Interviewer: This site mixes greasy side chains with lysines, arginines and a few acids, so a binder has to cover nonpolar surface without stranding a charge. What are we working with?

Designer: The target is a Sel1 repeat family protein from Flavobacteriaceae, and the binder is a 90-residue helical minibinder. Every structure and outcome here is a computed prediction, not a laboratory measurement.

Interviewer: The target reads: MKLLKKTNFYLLILFLSFQQLHSQNKCFTEKTVKFHKESKHKEKIFNWLIEAAEANYAYAIHDLGLLYVRGNNKTPINFKKAYNYFEKSAYLGIHNSMRSLGILWQYGDGRKVNLSKAYAWYKLAGDFVPTNWDEWHMPRSKVFMFKKLAPNLARKMTPKQIKYGKKYYKKIKSKVKCNFNLWINKNIKNRN

The starting binder reads: MEIEELKKKAKEVYKELKKSEEKEEFLKNLSEVFELLVEASPEFSKKKMFILGDLHQALADFARELRRGMSEEEFKEFKKEIVKKVKKLL

The predicted pose of the binder on its target:
């Protein structure tokens, strides 16, 4: 009975670890690699962005969010759509989308201002910013910006707001399904 | 540091950024002004916060292409677009 309970505990830990690793692997496919290599053309037409987003290329989903923040003649500004695209990309592990959600909560676009939620998304962005990404190497200044988001906002927040922000942070962190940095590091890490 | 001192210092580094004719010096000055703008960002409007994100991406793109071997034509184009973004944040 004691041995069986210890074996079940180790199997549970292995199962949880396997589910985490398996989930991250399912986020990215050969189609994702193709779109990643093509994403260097930032002037890509709207249809390409849609196709890449449907293939779960999270940077394309982020770029659709930005499109709805800025708008154009074909796609009027729509902060609700922007939020939905940023949230989808953020749960795929993209720190840029986490920062964008923080901005939308900080300034109240399409919803009421909520500094606790802004703080939580900014903190998550700081945790997910790449620091050792070969072809996508992030200069120190990028890491600096993302690490400063939550502390900078906290200077304007009450202790109660920060407490709720930390609680909300745990909730949204548990929903992150993918770690793009882990995938990139495993699959695209030769740099010299 | 006070917001006005950050703005003044960012304007000083911006002048050096525009004068930078060497790619590595440009990157150094870009990194410095970017960090000053990040420190000033608590006072930014929403529009400036999104422009700061665009500048961050441009900095990352510049650093990557510099390591890959940036041509002089590519440098001039990068410099033109980056300087515009920095100016909008001042």
């Amino acid at each position: 009975m004691k041995l069986l309970k210890k074996t079940n505990f180790y199997l549970l830990i292995l199962f949880l670890s396997f589910q985490q690793l398996h989930s991250q692997n399912k986020c990215f496919t050969e189609k994702t690699v193709k779109f990643h290599k093509e994403s260097k053309h930032k002037e890509k037409i709207f249809n390409w962005l849609i196709e890449a987003a449907e293939a779960n290329y999270a940077y394309a989903i982020h770029d659709l969010g930005l499109l709805y923040v800025r708008g154009n003649n074909k796609t009027p500004i729509n902060f609700k759509k922007a939020y939905n695209y940023f949230e989808k990309s953020a749960y795929l592990g993209i720190h840029n989308s986490m920062r964008s959600l923080g901005i939308l909560w900080q300034y109240g676009d399409g919803r009421k201002v909520n500094l606790s939620k802004a703080y939580a998304w900014y903190k998550l962005a700081g945790d997910f910013v790449p620091t050792n990404w070969d072809e996508w190497h992030m200069p120190r200044s990028k890491v600096f910006m993302f690490k400063k988001l939550a502390p900078n906002l906290a200077r304007k927040m009450t202790p109660k707001q920060i407490k709720y922000g930390k609680k909300y942070y745990k909730k949204i962190k548990s929903k992150v399904k993918c770690n793009f940095n882990l995938w990139i590091n495993k699959n695209i890490k030769n740099r010299n | 540091m006070e917001i006005e001192e950050l703005k003044k210092k960012a304007k000083e580094v911006y002048k050096e950024l525009k004068k930078s004719e060497e790619k590595e010096e440009f990157l150094k000055n870009l990194s410095e002004v970017f960090e000053l703008l990040v420190e000033a960002s608590p006072e930014f409007s929403k529009k400036k916060m999104f422009i700061l994100g665009d500048l961050h991406q441009a900095l990352a793109d510049f650093a990557r292409e510099l390591r890959r071997g940036m041509s002089e034509e590519e440098f001039k184009e990068f410099k033109k677009e980056i300087v515009k973004k920095v100016k909008k944040l001042l």

Each swap is made on the running best and judged against it. What does A63T do?

Designer: It is predicted to bind better and becomes the running best. In binder helix 3, alanine has no steady partner, while threonine grazes target H137. So faint a contact hardly explains the gain.

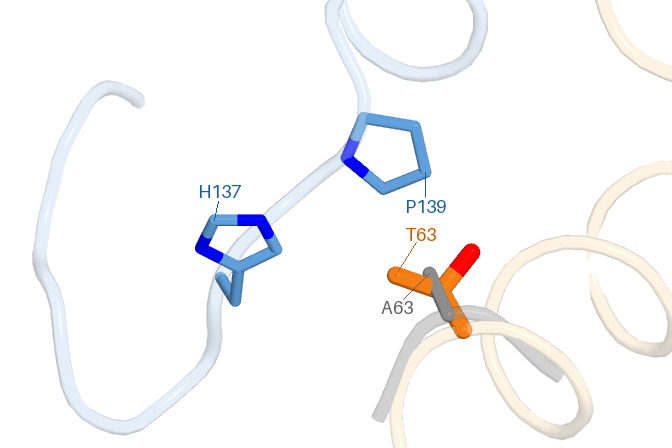
A63T near target H137 and P139, with the old side chain gray, the new one orange and target residues blue. Here and below, any dashes link polar atoms that lie close in one sampled model; only those that persist from model to model count as bonds in the text.

Interviewer: And R64Y, next door?

Designer: A predicted loss, so arginine stays. It rests against target K37, whereas tyrosine only skims target W136. The rigid ring may be unable to follow the flexible arginine's path.

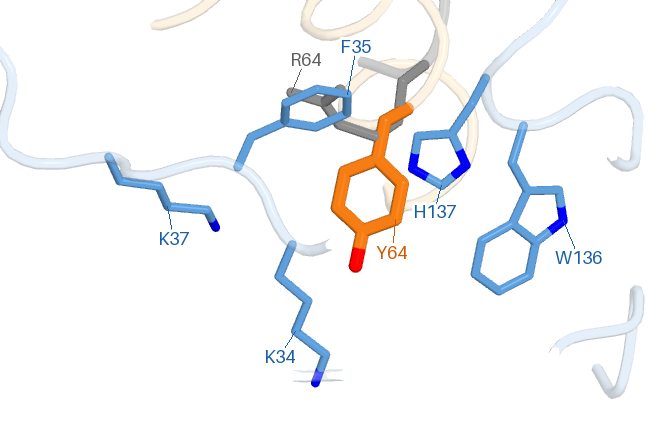
R64Y with target K37, W136 and H137.

Interviewer: What about D54L?

Designer: That design is predicted to bind far worse. Aspartate in helix 3 forms a salt bridge with target R70. Leucine finds no lasting contact and the binder shifts, suggesting that the charge pair helps set its position.

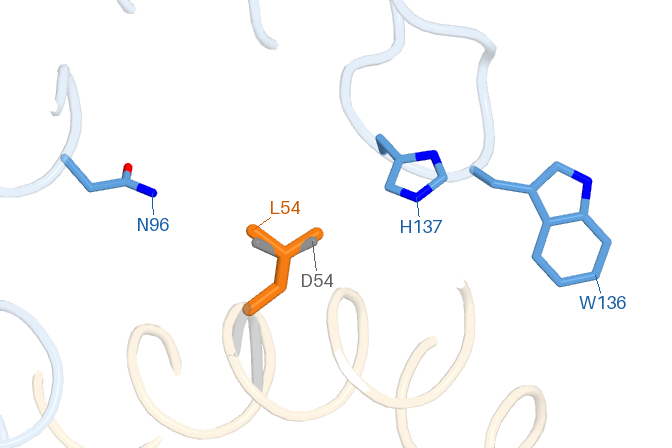
D54L with target N96, W136 and H137, the old binder overlaid on the new pose.

Interviewer: How does R68G fare?

Designer: The prediction is essentially unchanged, and arginine stays. Neither residue engages the target steadily from this part of helix 3.

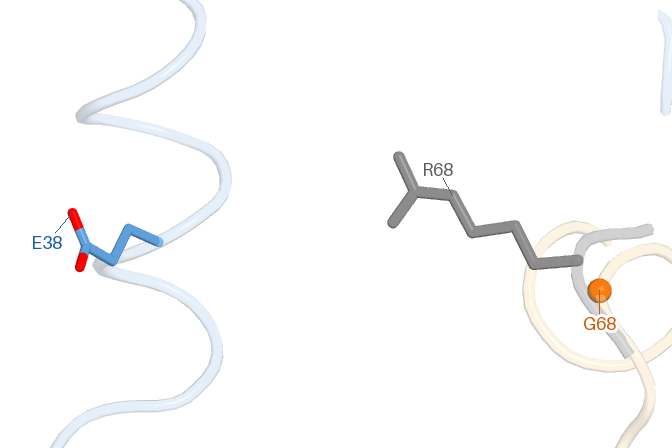
R68G with target E38.

Interviewer: What happens with K46S?

Designer: The modelled interface improves, and serine is carried forward. At the start of helix 3, lysine lies against target Y107 and D109, pairing with the latter's charge. Serine keeps the Y107 contact and hydrogen-bonds to D109, while binder F50 now reaches target L104. The shorter side chain may let the helix settle closer.

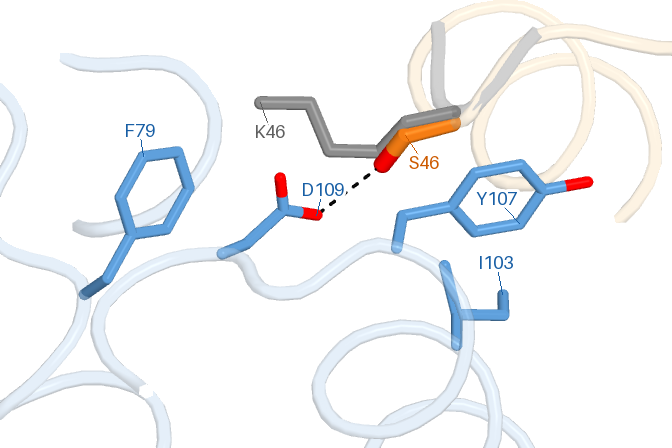
K46S with target I103, Y107 and D109.

Interviewer: And S46P at the same position?

Designer: A large predicted loss. Proline still meets target Y107 but cannot donate a hydrogen bond to D109. Binder F50 also loses target L104, and binder L59 loses target P139, so the disturbance seems to travel along the helix.

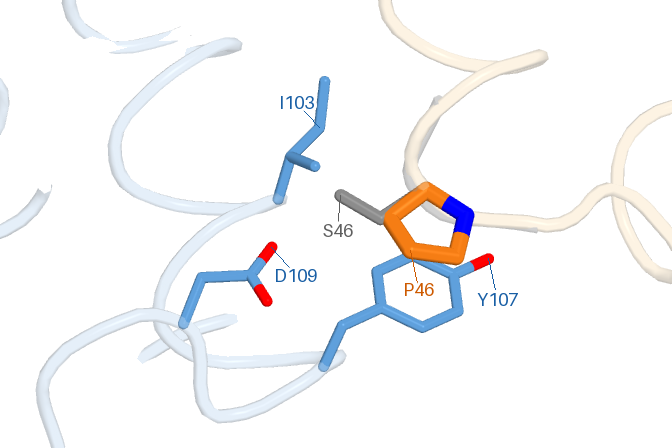
S46P with target I103, Y107 and D109.

Interviewer: What does P42V do?

Designer: It underperforms badly in silico. The helix 2 proline nestles against target N152. Valine keeps the backbone hydrogen bond to target K156 but loses that fit. Proline's ring may also shape the turn toward helix 3.

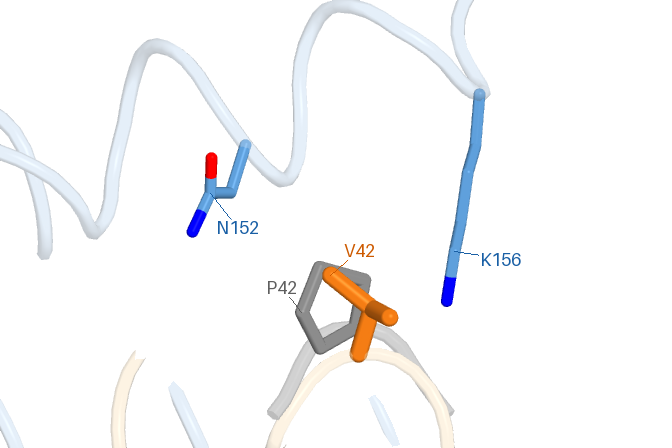
P42V with target N152 and K156.

Interviewer: How about G53Q?

Designer: The modelled interface deteriorates, so glycine stays. In helix 3 it only brushes target R99, while glutamine leans on R99 and hydrogen-bonds to it and target S100. New bonds also join binder E35 to target S141 and binder H56 to R99, but the backbone bond between binder M49 and R99 disappears. The added bulk may push that arginine out of a better arrangement.

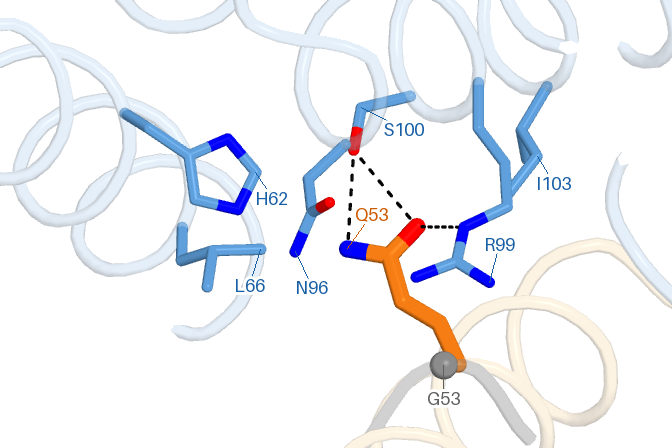
G53Q with target N96, R99 and S100.

Interviewer: What if T63A restores the alanine?

Designer: There is no clear predicted change, and threonine is kept. It lightly touches target H137 and P139, and alanine only P139. With binder S46 present, threonine's earlier advantage is not evident, so its value is uncertain.

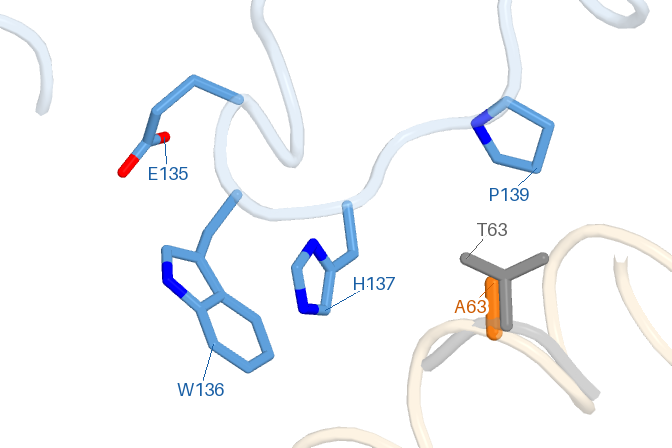
T63A with target W136, H137 and P139.

Interviewer: And S46G?

Designer: It is predicted to bind worse. Glycine gives up the hydrogen bond to target D109 and merely skirts target I103 and Y107. Like proline, it suggests that this position benefits from a polar side chain.

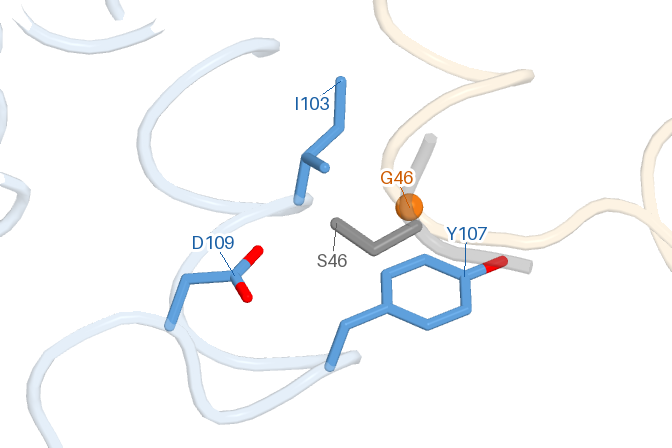
S46G with target I103, Y107 and D109.

Interviewer: What comes of H56G?

Designer: A predicted gain, and the new running best. Histidine in helix 3 presses against target K142, M145 and F146, while glycine scarcely reaches K142. Yet binder Q57 now hydrogen-bonds to K142, binder E35 bonds to target S141, and binder A60 meets target P139. Removing the ring probably lets the surrounding surfaces fit together.

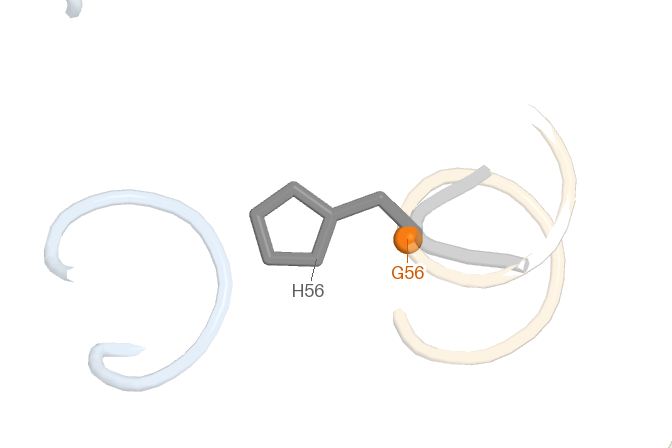
H56G with the old binder overlaid on the new pose and no target residue close enough to draw.

Interviewer: What about reversing a charge with E35K?

Designer: The designs are about level in silico, so glutamate remains. From helix 2, both side chains lie along target S141 and F144, though lysine loses the hydrogen bond to S141. That bond appears dispensable.

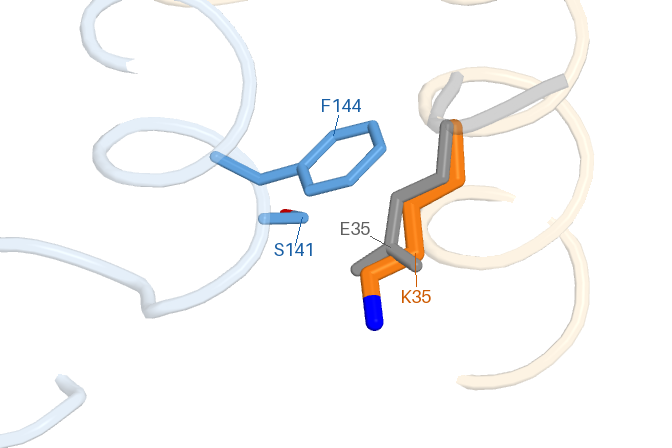
E35K with target S141 and F144.

Interviewer: And F34N beside it?

Designer: That design underperforms in silico and is dropped. Phenylalanine covers target S141 and M145, while asparagine offers only a hydrogen bond to S141, and binder E35 loses its own. Binder R67 gains contact with target H137, and binder R68 a salt bridge with target E135, but these apparently cannot replace the nonpolar cover.

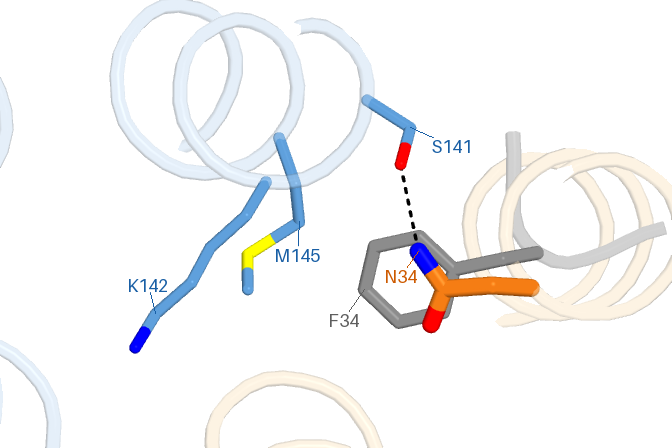
F34N with target S141, K142 and M145.

Interviewer: How does S46Q compare?

Designer: It is predicted to bind about as well, and serine stays. Glutamine preserves both the contact with target Y107 and the hydrogen bond to target D109. Shortness alone therefore cannot explain serine's edge over lysine; a neutral hydrogen-bond donor better fits all the variants.

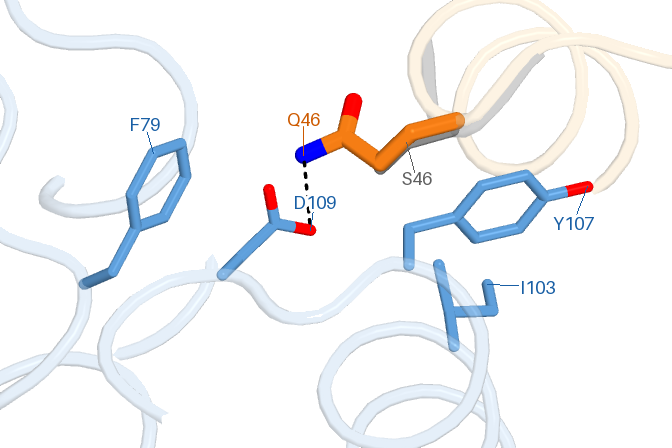
S46Q with target I103, Y107 and D109.

Interviewer: What does E65R do?

Designer: The modelled interface holds steady, and the swap is not kept. Neither charge finds a stable target partner from this helix 3 position.

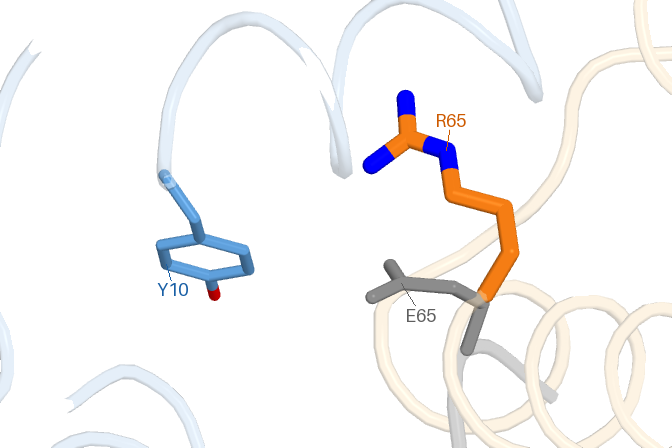
E65R with target Y10.

Interviewer: And D61I?

Designer: No appreciable predicted change, so aspartate stays. Both residues lack a steady target contact. Unlike binder D54 on the same helix, this acid has no salt bridge to the target to lose.

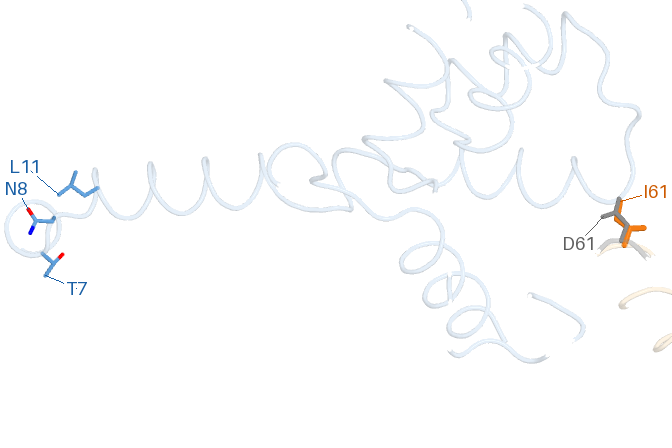
D61I with target T7, N8 and L11.

Interviewer: What happens with Q57Y?

Designer: It roughly ties in silico, leaving the running best unchanged. Glutamine hydrogen-bonds to target K142, whereas tyrosine bonds to target H62 and N96 and rests against the latter. The new contacts may simply offset the lost one.

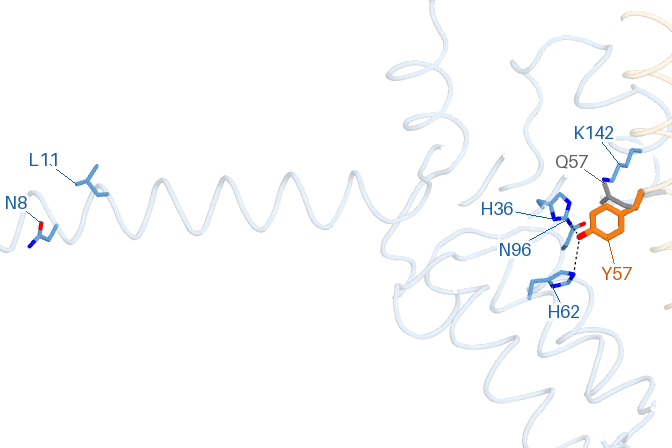
Q57Y with target H62, N96 and K142.

Interviewer: How about F50L?

Designer: Predicted binding is about the same, and phenylalanine stays. From helix 3 its ring sits among target L66, V69, F86, S100, I103 and L104, while leucine retains only V69. The contacts do not explain why this costs so little.

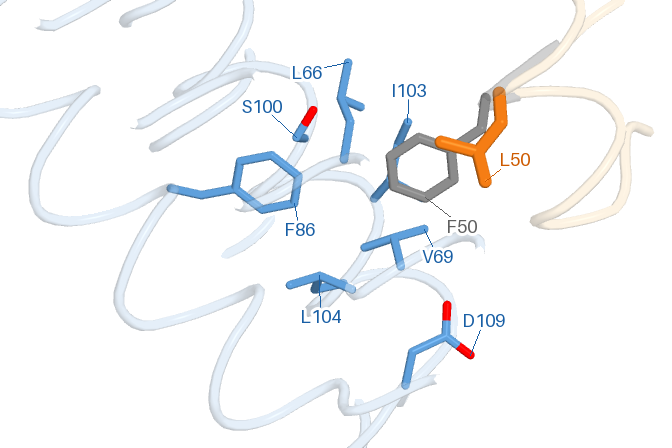
F50L with target L66, V69, F86, I103 and L104.

Interviewer: Which design comes out best overall?

Designer: The one carrying K46S/H56G/A63T. It is predicted to bind far better than the start, with a confidently modelled interface in which binder T63 and R67 lie against target W136.

Its sequence is: MEIEELKKKAKEVYKELKKSEEKEEFLKNLSEVFELLVEASPEFSSKKMFILGDLGQALADFTRELRRGMSEEEFKEFKKEIVKKVKKLL

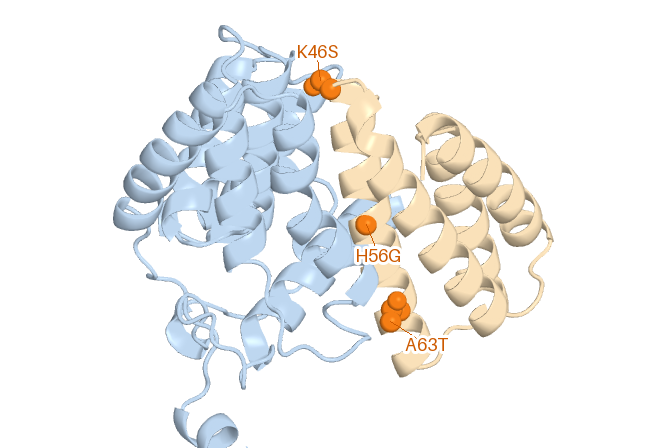
The final complex, with the target pale blue, the binder pale orange and the changed side chains as orange spheres.

Interviewer: So what does this target want from a binder?

Designer: The predictions most strongly favor an acid at binder position 54 facing target R70, proline at 42 against target N152, and a neutral donor, serine or glutamine, at 46 for target D109. They prefer phenylalanine to asparagine at 34, over target M145. Binder V38, M49 and L52 add nonpolar contact and E39 pairs with target K148, though no swap tests them. Position 50 accepts phenylalanine or leucine, and 35, 57, 61, 65 and 68 tolerate the swaps tried.

The predictions disfavor proline or glycine at 46 and tyrosine at 64. At 53 and 56 they favor glycine over the larger residues compared, so avoid adding bulk there just to gain contacts.